User: The target is an HTH LysR-type domain-containing protein: MNRRLPPLNALKAFEAAARHGNFSAAASALYVTHGAISRQIQQLEQWLGVELFERHGRRVRLSAAGQSYLPAIQAALDSIAGATEKLTARKQGRRLNINVTPTLAMHWLLPRLTRFQLRYPGVELRLATSDASINK
The starting design is a 94-residue minibinder: SSPEIEELVRRVVERLLELVLERLEELPGEDVEYIVDVFVVEDEDGDELVLVILRRIRYDEDGKRVVTHERVFINDADEESIEEGLRRLRRVLD
How does it sit?

Model: The binder's first strand pairs backbone to backbone with the target's G93 to N99. Its first helix lies against target L96, L104, W108, F116 and Y120, while its loop residue D31 forms salt bridges with target R90 and R95. All structures and binding effects here are computed, not measured.

User: The first candidate has P28→E, E33→R and Y59→F. Loop residue P28 grazes target R94, while strand residues E33 and Y59 touch R95/N97 and R90, respectively. Would the complex be more or less stable?

Model: About equally stable, by prediction. E28 reaches target R94, but R33 puts like charges together at R95, F59 loses contact, and the binder shifts. The starting design remains the working design.

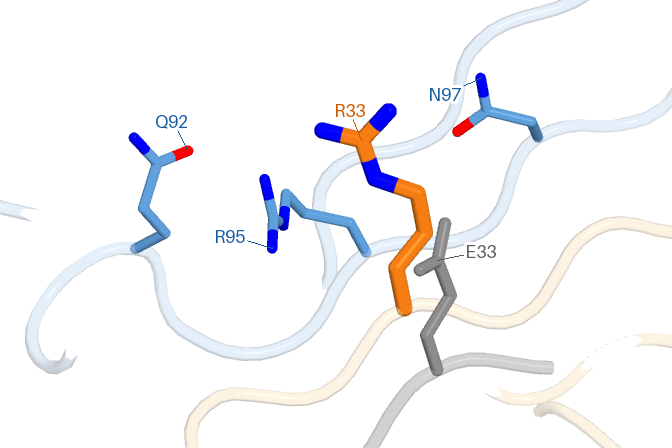
E33→R is shown near target R95 and N97, with the old side chain gray, the new orange and target residues blue. Throughout, dashed lines are the polar contacts of just the one model drawn; some don't hold up in repeat predictions, and the text doesn't count them.

User: In the first strand, V36 pairs with target N97 and N99, and F39 has no steady partner. Is binding preserved, improved or reduced following V36→I and F39→E?

Model: Improved, the predictions say. I36 keeps the pairing and reaches target L96, plausibly through its extra carbon, while E39 meets A25 and S130. Binder R65 also gains a salt bridge to target D78. Both substitutions enter the working design.

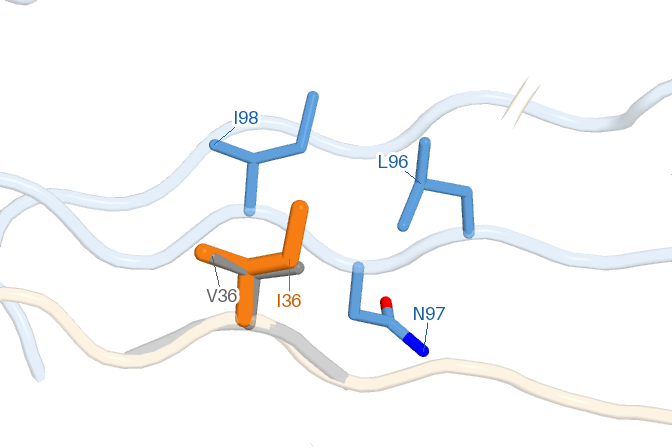
V36→I is shown by target L96, N97 and I98, with the old binder overlaid on the new pose.

User: Across the binder's sheet, D37 hydrogen-bonds to target N99, L49 grazes R59 and H69 grazes Q74. Is binding lost with D37→N, L49→E and H69→W?

Model: No, a gain is predicted. N37 still touches target N99, E49 forms a salt bridge with R59, and W69 rests against R19. Charge pairing and a broad ring against arginine may both help. All three join the working design.

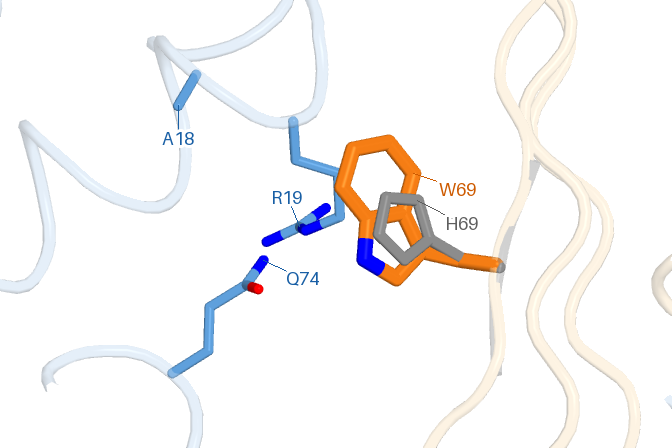
H69→W is shown with target A18, R19 and Q74.

User: In the helix, L17 touches target I98 and F116, and E22 skims Y120; strand residue R55 crowds the like-charged R19. What consequence do L17→A, E22→D and R55→E have?

Model: Essentially none is predicted. D22 hydrogen-bonds to target Y120 and E55 pairs with R19, but A17 loses I98, so gains and losses may cancel. None is kept.

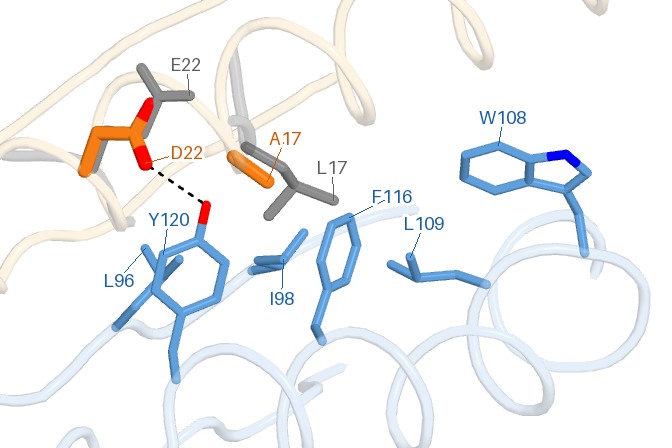
L17→A and E22→D are shown with target I98, F116 and Y120.

User: N37 touches target N99, and loop residue D45 has no steady partner. Would N37→Y with D45→Y hurt the binder's grip?

Model: No, predicted binding holds steady. Y37 adds target H20 without evident benefit, and Y45 finds no partner. The working design stands.

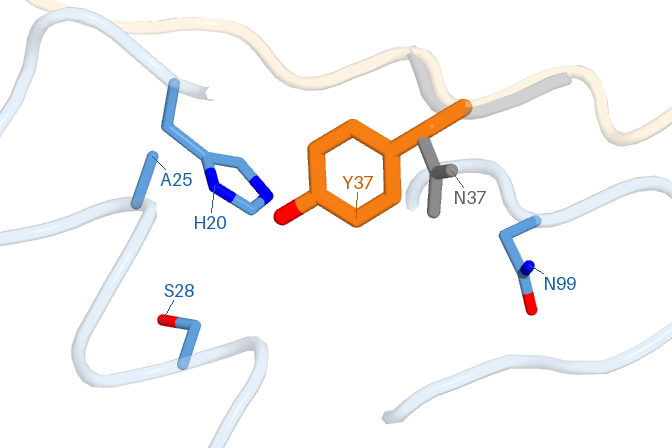
N37→Y is shown with target H20 and N99.

User: V38 pairs with target N99 and touches V100; F73, in the third strand, lies against G21 and R59. Is V38→I with F73→Y likely to gain or lose affinity?

Model: Likely to lose predicted affinity, so neither is kept. I38 retains its contacts, while Y73 trades target G21 for a hydrogen bond to H20's backbone. Binder V13 leaves target V100 and L104 for W108. The extra bulk may disturb the fit.

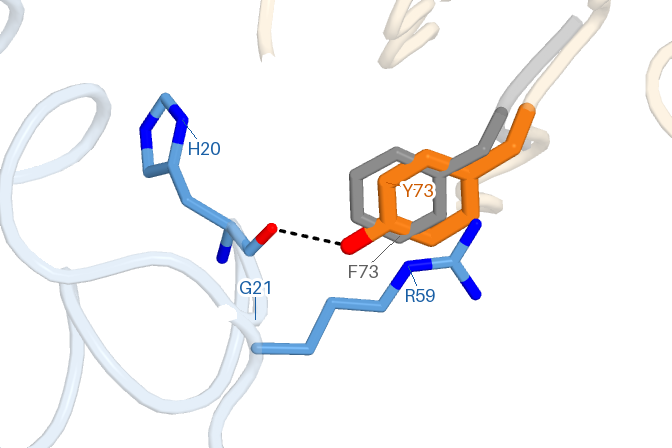
F73→Y is shown with target H20, G21 and R59.

User: D31 bridges target R90 and R95, E49 pairs with R59, and W69 covers R19. Would D31→V, E49→W and W69→E make the complex more or less stable?

Model: Much less stable, as modelled. V31 merely touches target A89 and R90, and the other two lose contact. Giving up the salt bridges and the ring probably explains it. All are dropped.

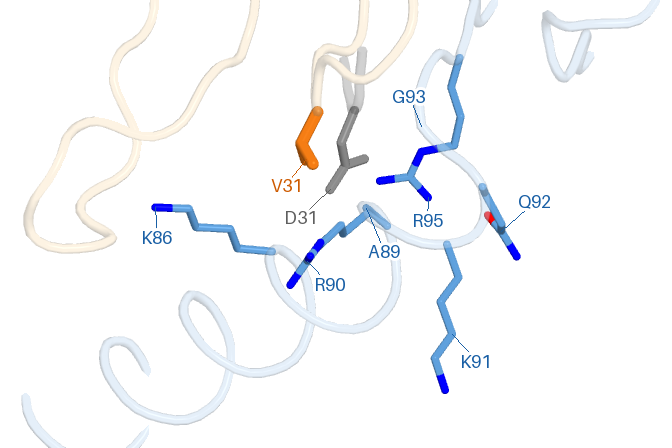
D31→V is shown with target A89, R90 and R95.

User: L17 touches target I98 and F116, D31 holds its arginines, and R55 sits by R19. Is binding preserved, improved or reduced following L17→Y, D31→E and R55→W?

Model: Sharply reduced in the prediction, and all are rejected. No reliable arrangement emerges, so contacts cannot explain it. Crowding by the larger side chains is only a guess.

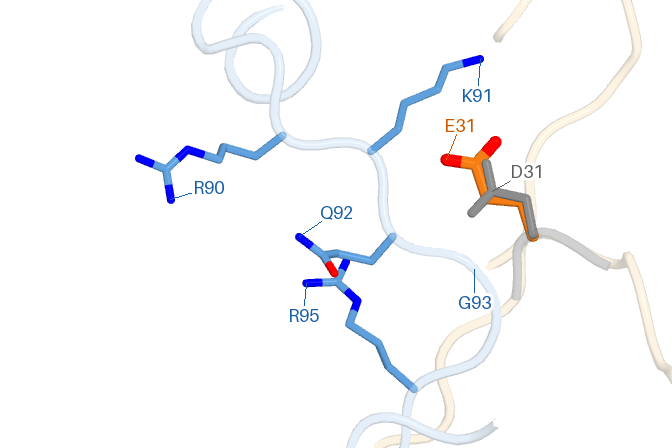
D31→E is shown with target R90, G93 and R95.

User: Helix residue E25 touches target Y120. In the second strand, L51 touches H20, and Y59 lies against R90 and now hydrogen-bonds to E85. Is binding lost with E25→S, L51→T and Y59→F?

Model: Yes, predicted binding declines, so none stays. S25 keeps target Y120, but the shorter T51 loses H20, and F59 lacks the hydroxyl for E85. Either loss could matter, although Y59→F was tolerated in the first candidate, before that bond appeared.

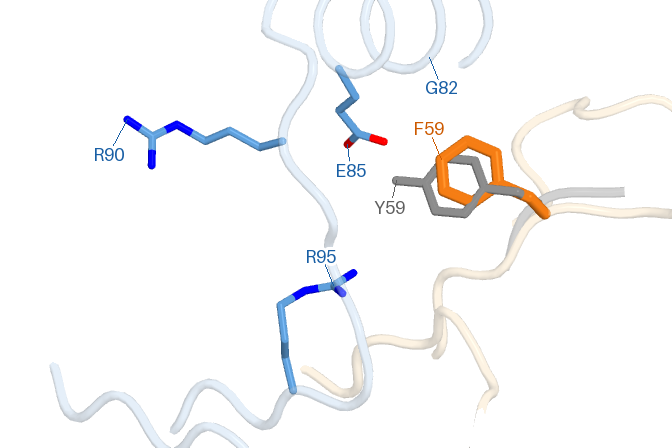
Y59→F is shown with target G82, E85 and R90.

User: With E25 against target Y120 and F73 against G21 and R59, what consequence do E25→L and F73→H have?

Model: Predicted binding becomes weaker, and both are discarded. L25 still touches target Y120, while H73 keeps only R59. Like tyrosine, histidine loses G21, hinting that a nonpolar ring fits best.

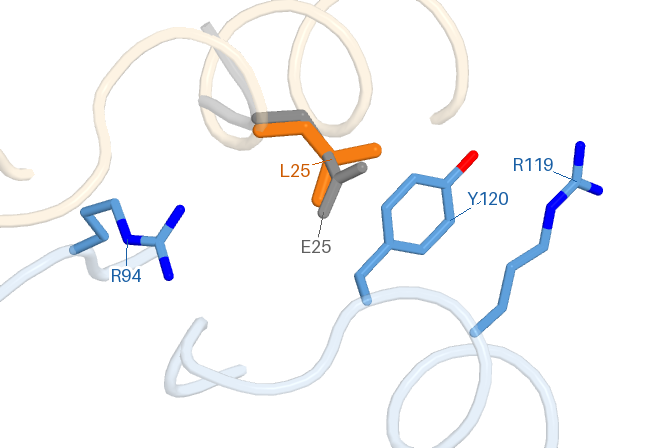
E25→L is shown with target R94, R119 and Y120.

User: E39 touches target A25, and E84, in the second helix, has no steady partner. Would E39→F with E84→R hurt the grip?

Model: Yes, a severe weakening is predicted. R84 stays out of contact, while F39 meets target V32, T33 and A132. The binder shifts and its E42 loses a salt bridge to target R58, so the ring may be displacing it. Neither is kept.

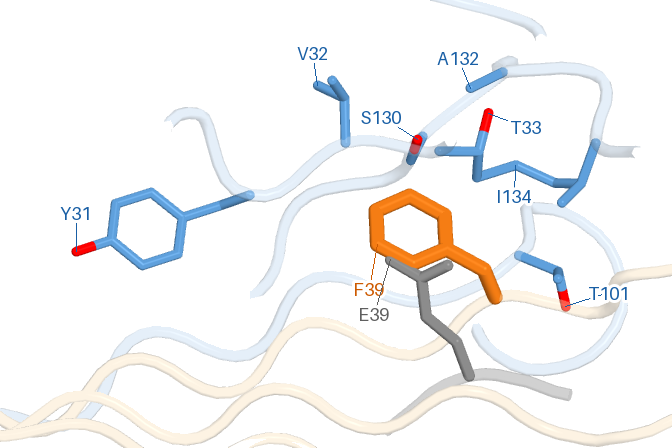
E39→F is shown with target V32, T33 and A132.

User: D31 holds target R90 and R95, Y34 pairs with the target strand, and third-strand R65 bridges D78 and E85. Is D31→S, Y34→W and R65→K likely to gain or lose affinity?

Model: Likely to lose a great deal of predicted affinity, so none is adopted. W34 preserves the pairing, but S31 only brushes the target and K65 loses contact. Despite its charge, lysine may be unable to span two acids as arginine does.

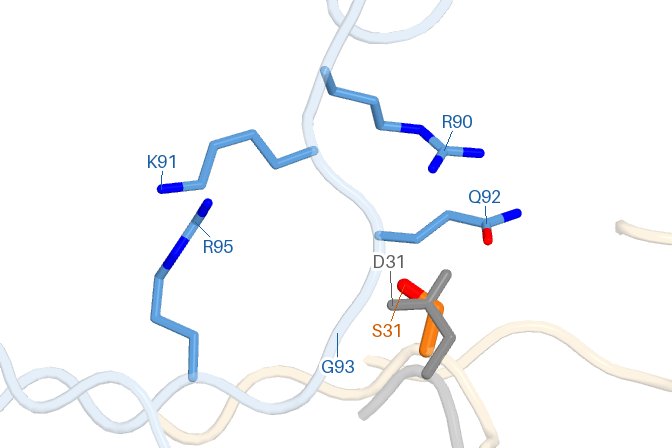
D31→S is shown with target R90, G93 and R95.

User: Helix residue E14 touches target W108, and third-strand R71 hydrogen-bonds to the backbone of A18 and R19. Would E14→D and R71→N make the complex more or less stable?

Model: Far less stable, by prediction. D14 still touches target W108, but N71 loses contact, probably being too short to reach those backbone carbonyls. The working design is unchanged.

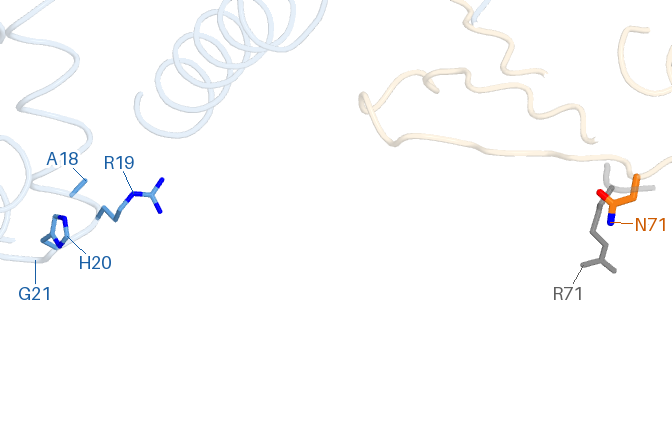
R71→N is shown with target A18, R19, H20 and G21.

User: I35 touches target N97, and V38 pairs with N99 and touches V100. Is binding preserved, improved or reduced following I35→V and V38→A?

Model: Preserved, as computed, though neither is carried forward. V35 keeps target N97, and A38 loses V100 but retains the pairing. The backbone seems to matter more than side-chain size here.

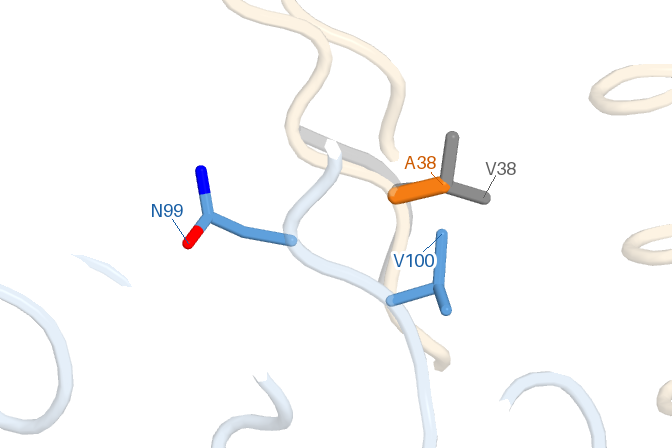
V38→A is shown with target N99 and V100.

User: Helix residue L24 touches target R94 and V123, and R65 bridges D78 and E85. Is binding lost with L24→M and R65→L?

Model: Yes, predicted binding falls steeply, and both are dropped. M24 adds target R95 and L96, but uncharged L65 forms neither salt bridge. That loss, shared with the lysine candidate, is the likelier cause.

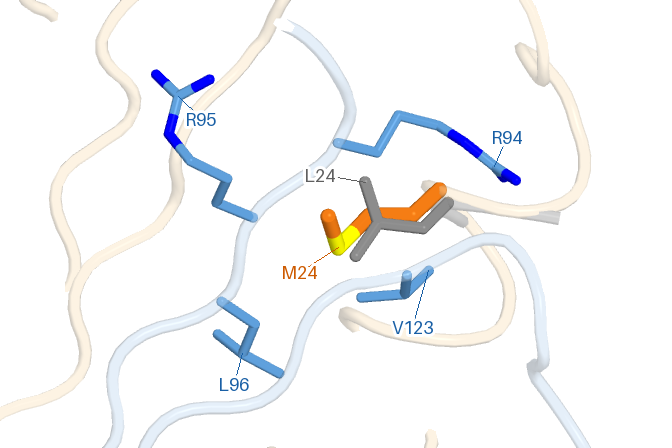
L24→M is shown with target R94, R95, L96 and V123.

User: I36 touches target L96, and E39 touches A25. What consequence do I36→V and E39→F have?

Model: Predicted binding becomes much weaker, so this reversal is rejected. V36 loses target L96, and F39 trades A25 for A132. Both candidates restoring F39 fare badly, which implicates it without isolating it.

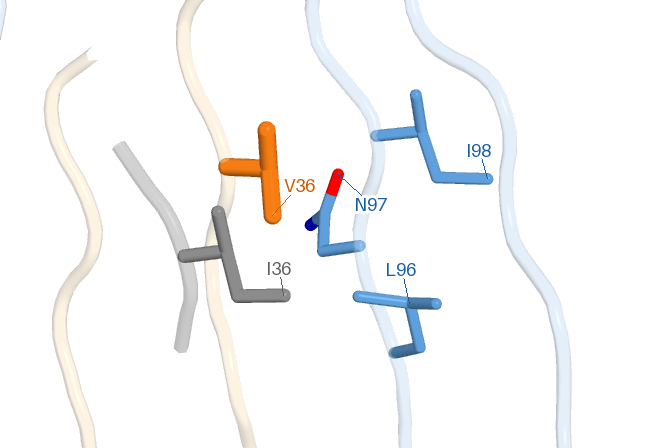
I36→V is shown with target L96, N97 and I98.

User: Which design is best overall, and what does this target want?

Model: The best carries V36→I, D37→N, F39→E, L49→E and H69→W, and is predicted to bind far better than the start, with a confidently modelled interface: SSPEIEELVRRVVERLLELVLERLEELPGEDVEYIINVEVVEDEDGDEEVLVILRRIRYDEDGKRVVTWERVFINDADEESIEEGLRRLRRVLD

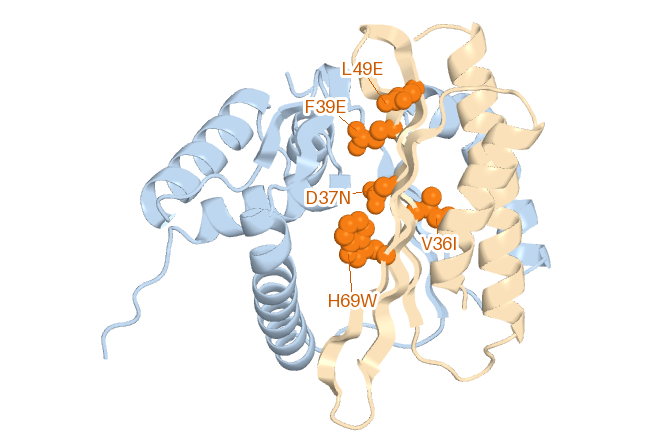
The final complex shows the target in pale blue, the binder in pale orange and changed side chains as orange spheres.

Substitutions came in groups, so individual roles are inferred. The predictions favor a binder strand paired with target G93 to N99, with isoleucine at 36 reaching L96 and glutamate at 39, beside a helix offering nonpolar side chains to L96, L104 and F116.

They also favor matched charges: binder D31 against target R90 and R95, E49 against R59, and R65 against D78 and E85. Binder R71 supplies hydrogen bonds to the target backbone, while the rings of W69 and F73 cover target R19 and G21.

Binder positions 35, 37 and 38 look more forgiving, although the candidate with isoleucine at 38 declined. The predictions argue against phenylalanine at 39, more polar rings at 73, and replacing D31, R65 or R71, even with a side chain of the same charge at 31 or 65.